Editing a nanobody against a DUF4367 domain-containing protein

The target is a DUF4367 domain-containing protein from Amphibacillus.

Target sequence: MKKQHWLVLLFFSFLCLSGCKEEVIVPEGYYQYEKTKVEEAIEHVSFTPDVPQYVPIPVEFIISDPFTIAGTDYEALDISFYSRGNDLLTFQVTEGQFDISDDAEDVEIDASIKAYYIDNGFAKILTWTKNGLSYKLEFRSSVIGDDQSSRQVSKEELIKVVESTHS

Starting nanobody, numbered sequentially rather than by an antibody scheme: QVQLVESGGGLVQAGGSLRLSCAASGFATWDINAHWYRQAPGKEREWVAAIRQQLNWMHYADSVKGRFTISRDNAKNTVYLQMNSLKPEDTAVYYCNVVQKEMKAAEIYYWGQGTQVTVSA

Backbone model:
Amino acid sequence: MKKQHWLVLLFFSFLCLSGCKEEVIVPEGYYQYEKTKVEEAIEHVSFTPDVPQYVPIPVEFIISDPFTIAGTDYEALDISFYSRGNDLLTFQVTEGQFDISDDAEDVEIDASIKAYYIDNGFAKILTWTKNGLSYKLEFRSSVIGDDQSSRQVSKEELIKVVESTHS
Amino acid sequence: QVQLVESGGGLVQAGGSLRLSCAASGFATWDINAHWYRQAPGKEREWVAAIRQQLNWMHYADSVKGRFTISRDNAKNTVYLQMNSLKPEDTAVYYCNVVQKEMKAAEIYYWGQGTQVTVSA
Repeated sequence: MKKQHWLVLLFFSFLCLSGCKEEVIVPEGYYQYEKTKVEEAIEHVSFTPDVPQYVPIPVEFIISDPFTIAGTDYEALDISFYSRGNDLLTFQVTEGQFDISDDAEDVEIDASIKAYYIDNGFAKILTWTKNGLSYKLEFRSSVIGDDQSSRQVSKEELIKVVESTHS
Repeated sequence: QVQLVESGGGLVQAGGSLRLSCAASGFATWDINAHWYRQAPGKEREWVAAIRQQLNWMHYADSVKGRFTISRDNAKNTVYLQMNSLKPEDTAVYYCNVVQKEMKAAEIYYWGQGTQVTVSA
């Protein structure tokens, strides 16, 4: 009887440890999103990408689009985050490679990730590779033009999103 | 060469309807995400509608929700914007924008030349 009481205590301790949650610290100006929709999208590809813990827009919709890159066997996943105001953050990951423009700016993230940055006036784009996967993070505003009336996500805000993918 | 041609604009009275077309050519594949934007005189170009046909998903700006419908005909390589209950504030040049899912970092975005919509009071 005494040994069985010990096993019950161990069982409770194991369940408590298994049930403990890990808190995510979200920086000011960033937002969490519904992780289950992203987790469901990942089930449609054979790889497991490192996904952002938070994003720099308030997310209204998450749209996932798994596909095969035309002319190859490479799998890819597009996860698009839409705000209510129709700002768009697109997170793409693939077993293929992104063509990097000669105009891209080299950016170092966390002293460990080399990324390439482009701002073409329409979109702000970061691309990087990690653990055999190629990633692209792209922001475009719902408003386009020389007028600066719309809210803009900065290069530094996108870099912080990429930093949040590791753990 | 990839080209997008918008058509179907014109002059219409308030409360009327128009259907815009965006005919696409020169794509290697027709697996694309399409959007409509508009630009009124003296204003910034603003997003109106998006379609992800393979996912049966459409999204609209609040100003047009319930009045406009985006759709796609894959056999014709054409994206449509059905505009109902038109208002004078819908007066703008309407642009089709297409994002092709390919392995290019920055140069995936294609724009048409636009079609004028004028809604008289």

All structures and binding effects here are computed, and only experiments could confirm them.

Q: Each round edits the best design so far, the template. In the starting binder, R52 of CDR2 forms a salt bridge with target D78, hydrogen bonds to S80 and Y82, and rests against I63. Does R52→Q make the binder stickier in the prediction?

A: No, it is predicted to be less sticky, and the template stays. The variant has no reliable docked position. Glutamine can hydrogen bond, but it is smaller and may not span this patch of the target.

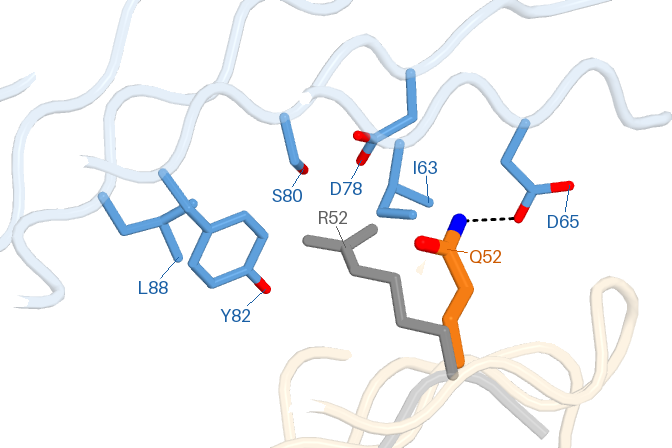
R52→Q near target I63, D78, S80 and Y82, with the old side chain gray, the new one orange and target residues blue. Each close-up shows one of several predicted models, with close polar atoms joined by dashes; a bond that most other predictions lack is treated as absent in the text.

Q: Binder A105, in CDR3, holds target D99 through a hydrogen bond between backbones. Should A105→I be expected to bind worse than the template?

A: No, it should bind better by prediction, and it becomes the template. Isoleucine nestles against target D99, I100, I118, I125 and T127. The larger, branched side chain probably covers a mostly hydrophobic patch that alanine's methyl group cannot reach.

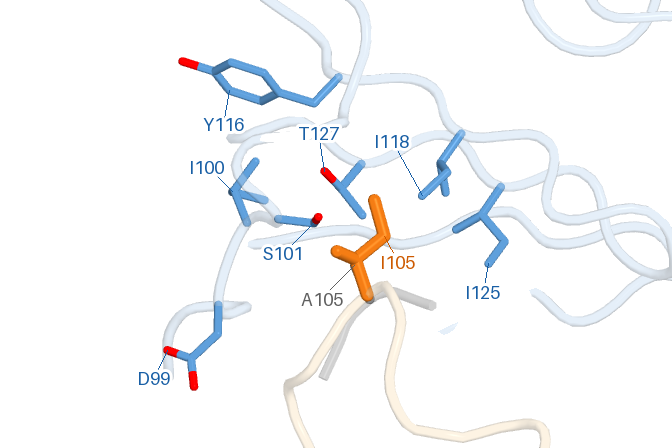
A105→I among target D99, I100, I118, I125 and T127.

Q: Binder H59, in CDR2, lies against target F61 and N86 and hydrogen bonds to N86. What does H59→A do to predicted binding?

A: It impairs predicted binding severely and is dropped. No dependable complex emerges. Alanine has neither a ring nor a polar group, so it likely gives up both the packing and the bond.

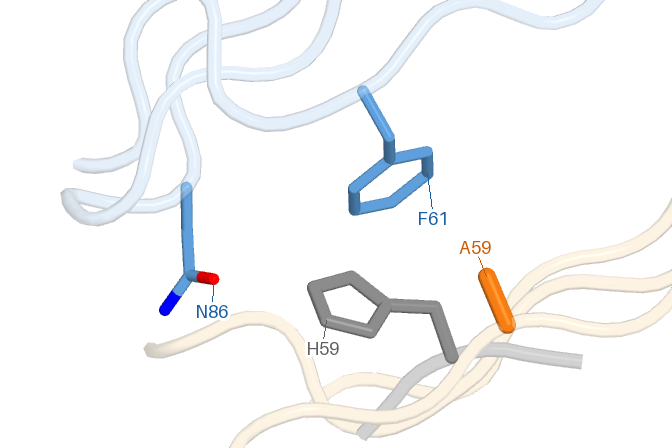
H59→A beside target F61 and N86.

Q: Binder H35, in CDR1, hydrogen bonds to target R140. Does H35→N make the modelled binder stickier?

A: No, it is predicted to be far less sticky, with no trustworthy placement on the target, and the template holds. Asparagine can also accept a hydrogen bond, so histidine's reach or shape may matter, at the target or within the nanobody's own fold.

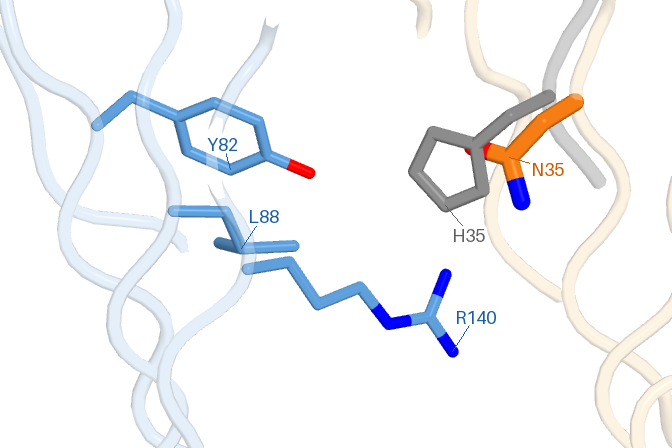
H35→N near target Y82, L88 and R140.

Q: Binder H35 bonds to target R140, while binder R52 pairs with target D78 and bonds to S80 and Y82. Should H35→M + R52→H be expected to bind worse?

A: Yes, far worse in the prediction, and neither edit is kept. The docking is uncertain. Methionine is a poor hydrogen bond partner and histidine is shorter than arginine, so either edit could be responsible.

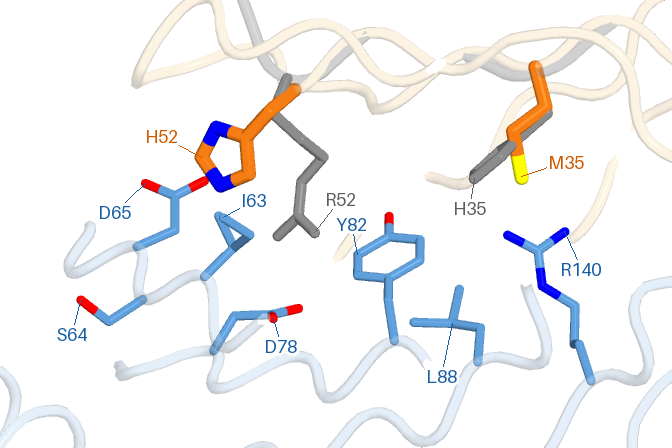
H35→M + R52→H overlaid on the template's pose, near target I63, D78, Y82 and R140.

Q: Binder H59 still touches target F61 and bonds to N86. How does H59→I affect predicted binding?

A: It weakens predicted binding greatly and is set aside, without a convincing bound structure. Isoleucine supplies bulk but is neither flat nor polar, which suggests that hydrophobic volume alone does not serve here.

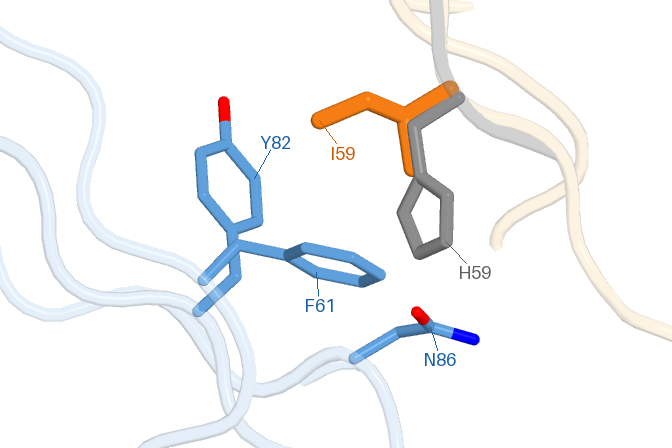
H59→I overlaid on the template's pose, near target F61, Y82 and N86.

Q: Binder L55, in CDR2, only grazes target I63 and S64. Binder K104, in CDR3, brushes target F98, D99 and K136. Is L55→N + K104→S predicted to make the binder stickier?

A: Yes, stickier by prediction, and both edits enter the template. N55 hydrogen bonds to target D65, while S104 keeps the same faint contacts. Elsewhere, binder R52 gains a salt bridge to target D65, binder Q54 bonds to the backbone of target P66, and binder E102 makes a backbone bond with target K136. A donor beside D65 plausibly helps, as might removing a positive charge near K136, but the two edits cannot be separated.

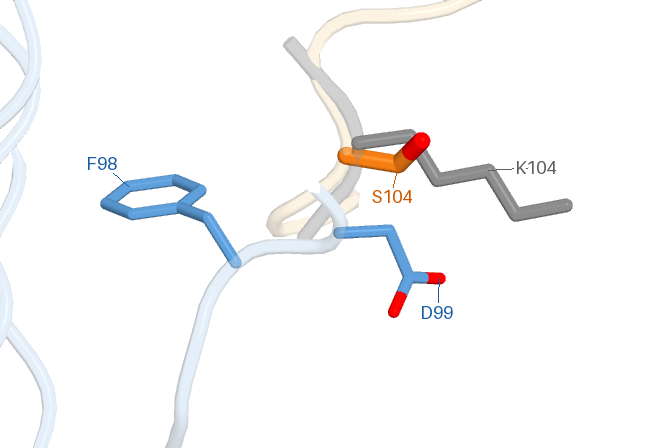
K104→S beside target F98 and D99.

Q: Binder N55 now bonds to target D65, and binder I105 sits against target I118 and T127. Should N55→D + I105→S be expected to bind worse?

A: Yes, predicted binding is much worse, no reliable pose is found, and the template is unchanged. Aspartate would face another negative charge at D65, and serine would leave the hydrophobic patch uncovered. Either could explain the loss.

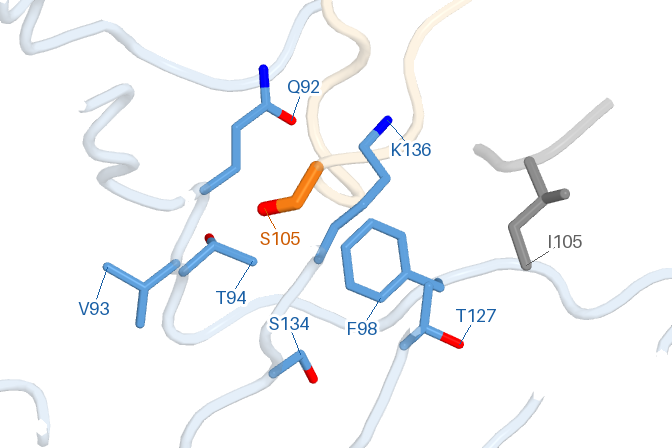
I105→S overlaid on the template's pose, near target T94, F98, T127 and K136.

Q: Binder R52 forms salt bridges with target D65 and D78, bonds to S80 and Y82, and touches I63. Binder N97, in CDR3, hydrogen bonds to target R140. What does R52→Y + N97→G do to predicted binding?

A: It impairs predicted binding heavily, leaving the placement unresolved, and the pair is discarded. Tyrosine gives up the salt bridges, while glycine removes a partner for R140 and may loosen the base of CDR3. This round alone cannot say which matters.

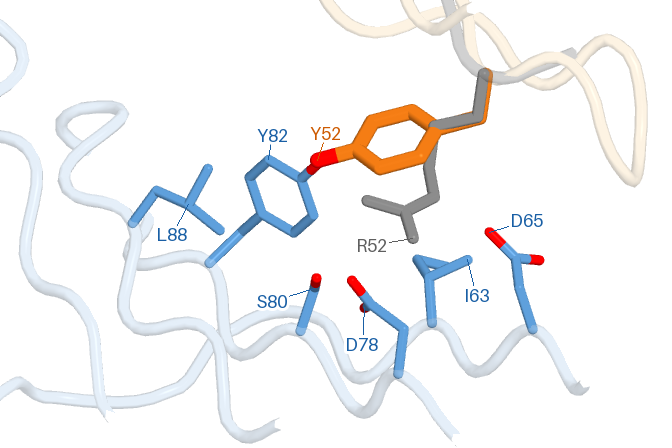
R52→Y overlaid on the template's pose, near target I63, D65, D78, S80 and Y82.

Q: Binder R52 has those same contacts, and its CDR2 neighbor Q54 leans on target D65 and bonds to the backbone of P66. Does R52→Y + Q54→S make the modelled binder stickier?

A: Yes, it is predicted to be stickier, and this is the new template. Y52 lies against target I63, S80 and Y82 and hydrogen bonds to the last two, while S54 bonds to target D65. Binder T29, H59 and M103 gain contact with target A70, Y82 and G96, respectively. Binder W57 loses target Y82, and binder E102 loses its bond to target K136.

The salt bridges at position 52 thus seem dispensable when a large ring with a hydroxyl fills the space. The previous result may owe more to N97→G, or tyrosine may need S54 beside it, since neither is tested alone.

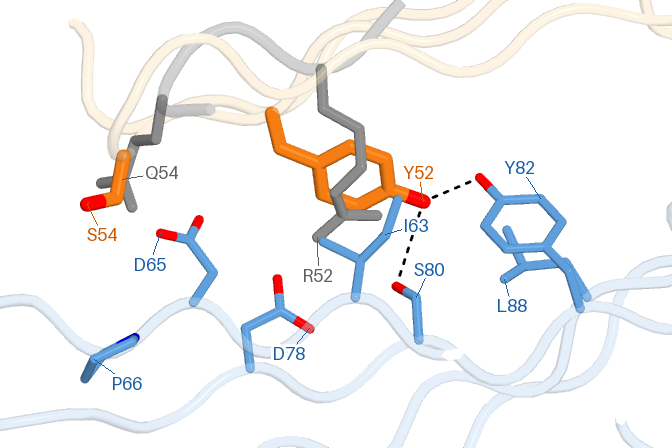
R52→Y + Q54→S among target I63, D65, P66, S80 and Y82.

Q: Binder Y109, in CDR3, contacts target F122, A123, I125, E138 and R140, and hydrogen bonds to E138. Should Y109→D be expected to bind worse?

A: Yes, far worse by prediction, so tyrosine stays. D109 still touches target F122, bonds to N120 and forms a salt bridge with R140. However, binder Y37 and N97 lose their bonds to R140, and binder Y52 loses its bond to target S80. The new charge pair apparently cannot repay the loss of broad ring packing and of those bonds.

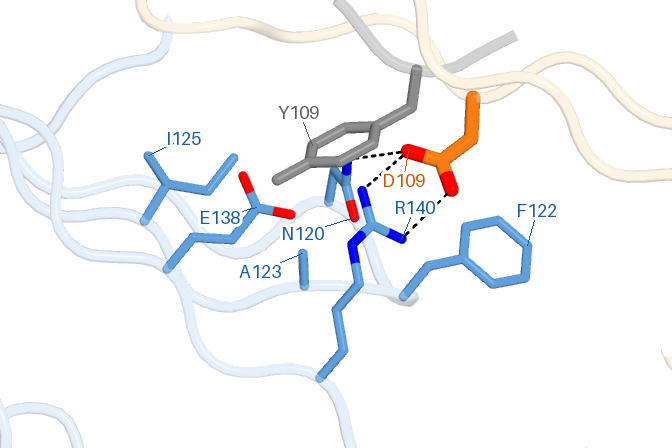
Y109→D near target N120, F122, I125, E138 and R140.

Q: Binder T29, in CDR1, touches target A70, and binder W57, in CDR2, rests on target F61 and I63. How does T29→I + W57→F affect predicted binding?

A: It lowers predicted binding sharply and is not carried forward. I29 makes no lasting contact, while F57 keeps both of tryptophan's partners. A smaller ring may bury less surface, but these modest changes do not explain so large a drop or show which edit causes it.

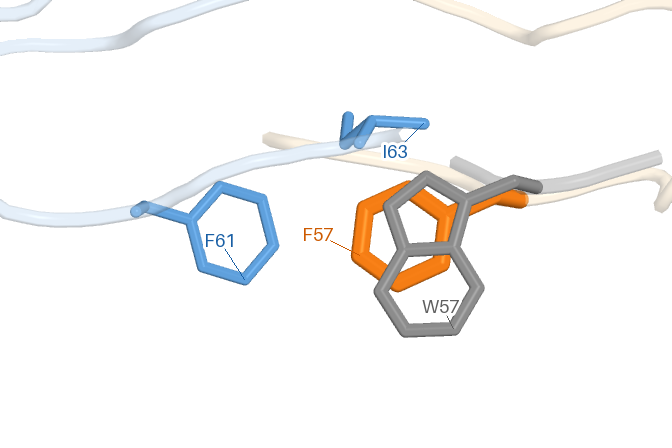
W57→F beside target F61 and I63.

Q: Binder D31, in CDR1, scarcely meets target A70. Binder Y52 contacts target I63, S80 and Y82 and bonds to the latter two. Is D31→G + Y52→D predicted to make the binder stickier?

A: No, far less sticky in the prediction, and the template remains. G31 has no stable contact, D52 sits near the like charge of target D65, and the binder shifts. Binder I32 picks up target D65 and F67, and binder N33 bonds to target S80. Meanwhile, framework Y37 loses target R140 and I144, and framework W47 loses its packing on target S142. Repulsion and the missing ring are likely causes, though the glycine may contribute.

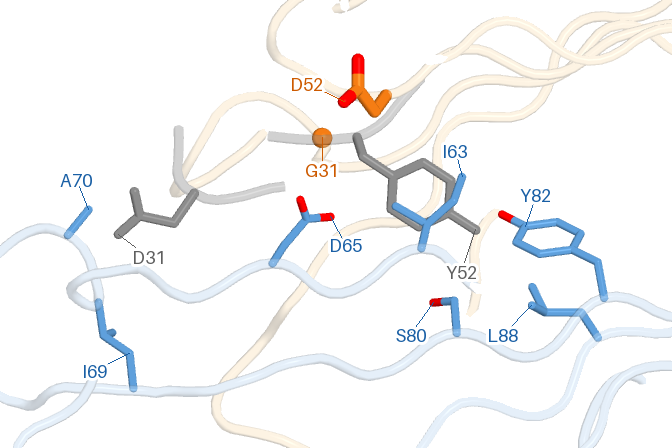
D31→G + Y52→D near target I63, D65, A70, S80 and Y82.

Q: Binder H59 now lies against target F61 and Y82 and still bonds to N86. Should H59→R be expected to bind worse?

A: Yes, much worse by prediction, with no credible docking, so histidine is retained. Arginine can donate hydrogen bonds, but it is long and charged. Together with alanine and isoleucine, it suggests that this spot suits a compact polar ring.

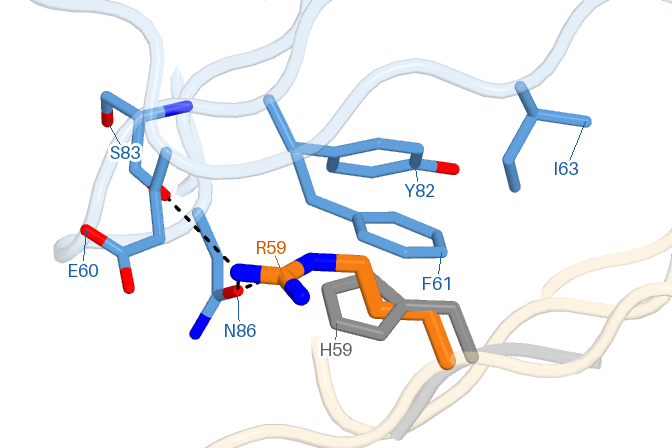
H59→R overlaid on the template's pose, near target F61, Y82 and N86.

Q: Binder E107, in CDR3, has no consistent contact with the target. What does E107→T do to predicted binding?

A: It impairs predicted binding greatly and is left behind. T107 just grazes target I125, and binder S54 gains a bond to the backbone of target P66. These contacts do not account for the result, though an effect on the loop's shape is possible.

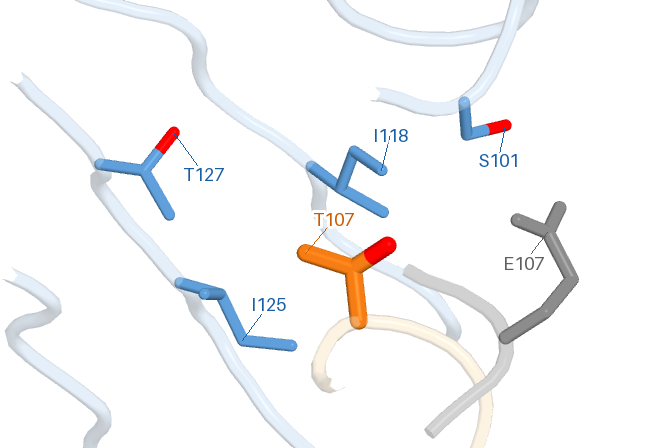
E107→T near target S101, I118, I125 and T127, with the template overlaid on the variant's pose.

Q: Binder M103, in CDR3, fits against target I69, Y74, G96 and Q97, and its backbone bonds to that of D99. Does M103→L make the modelled binder stickier?

A: Yes, it is predicted to be stickier, and leucine joins the template. L103 keeps the backbone bond and trades target Y74 for F98, retaining its other partners. Binder I105 also reaches F98, while binder Y109 stops packing against target R140. Leucine is similarly hydrophobic but less flexible, which may seat the loop more snugly.

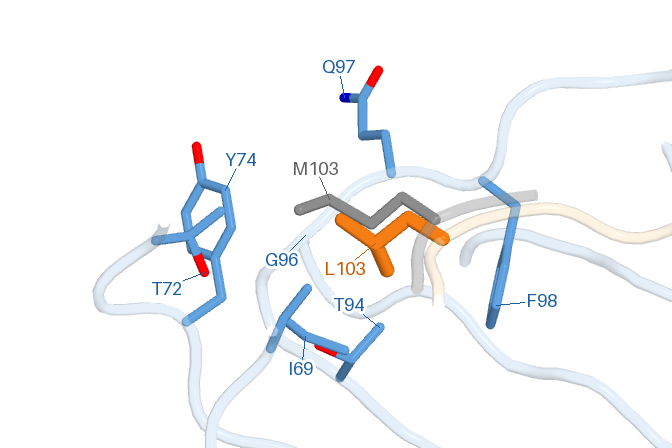
M103→L among target I69, Y74, G96, Q97 and F98.

Q: Binder Y109 rests on target F122, I125 and E138 and hydrogen bonds to E138. Should Y109→R be expected to bind worse?

A: Yes, predicted binding is far worse, no dependable pose appears, and the template stands. Arginine could in principle pair with E138, but it would also lie near target R140. With both charges faring badly here, the aromatic ring is probably what counts.

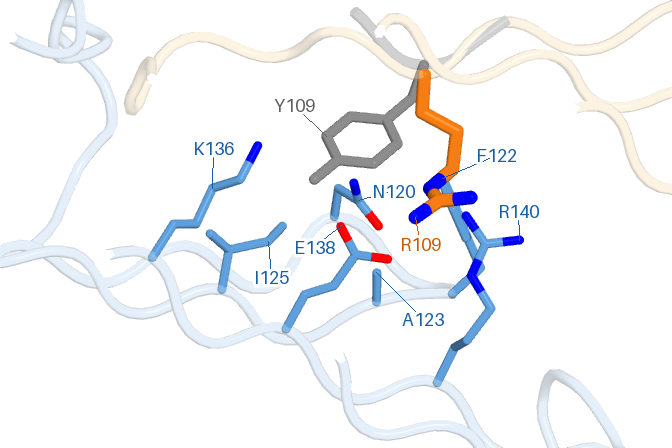
Y109→R overlaid on the template's pose, near target F122, I125, E138 and R140.

The best design carries R52→Y + Q54→S + L55→N + M103→L + K104→S + A105→I. It is predicted to bind far better than the starting nanobody, with a confidently modelled interface.

Final sequence: QVQLVESGGGLVQAGGSLRLSCAASGFATWDINAHWYRQAPGKEREWVAAIYQSNNWMHYADSVKGRFTISRDNAKNTVYLQMNSLKPEDTAVYYCNVVQKELSIAEIYYWGQGTQVTVSA

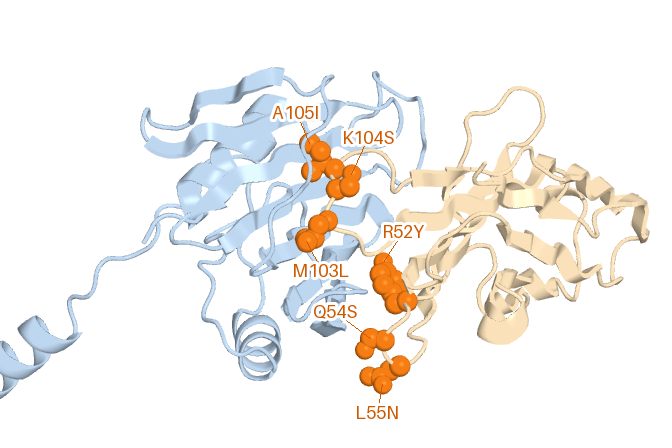
The final complex, with the target pale blue, the binder pale orange and the side chains that differ from the start shown as orange spheres.

What does this target want from a binder? In CDR3, the predictions favor branched hydrophobic side chains at 103 and 105, which cover target I69, F98, I100, I118 and I125 while their backbones bond to D99. They favor tyrosine at 109, lying on target F122 and bonding to E138. Binder K101, never edited, supplies salt bridges to target D65 and D78.

In CDR2, they favor a large hydrogen bonding side chain at 52 against target I63, S80 and Y82, with the best design pairing tyrosine there with a small neutral donor at 54 for target D65. Histidine is preferred at 59, bonding to target N86. Target R140 takes hydrogen bonds from binder Y37 and N97, and framework Y37, E44, R45, W47 and W111, all unedited, together hold the target's loop from S142 to I144.

The predictions argue against either charge at binder 109 and against replacing H35, H59 or E107, even though H35 and E107 make no steady contact in the final complex. Less certainly, because these edits come in pairs, they discourage acids at 52 or 55 near target D65, serine at 105, glycine at 97, and changing T29 and W57 together.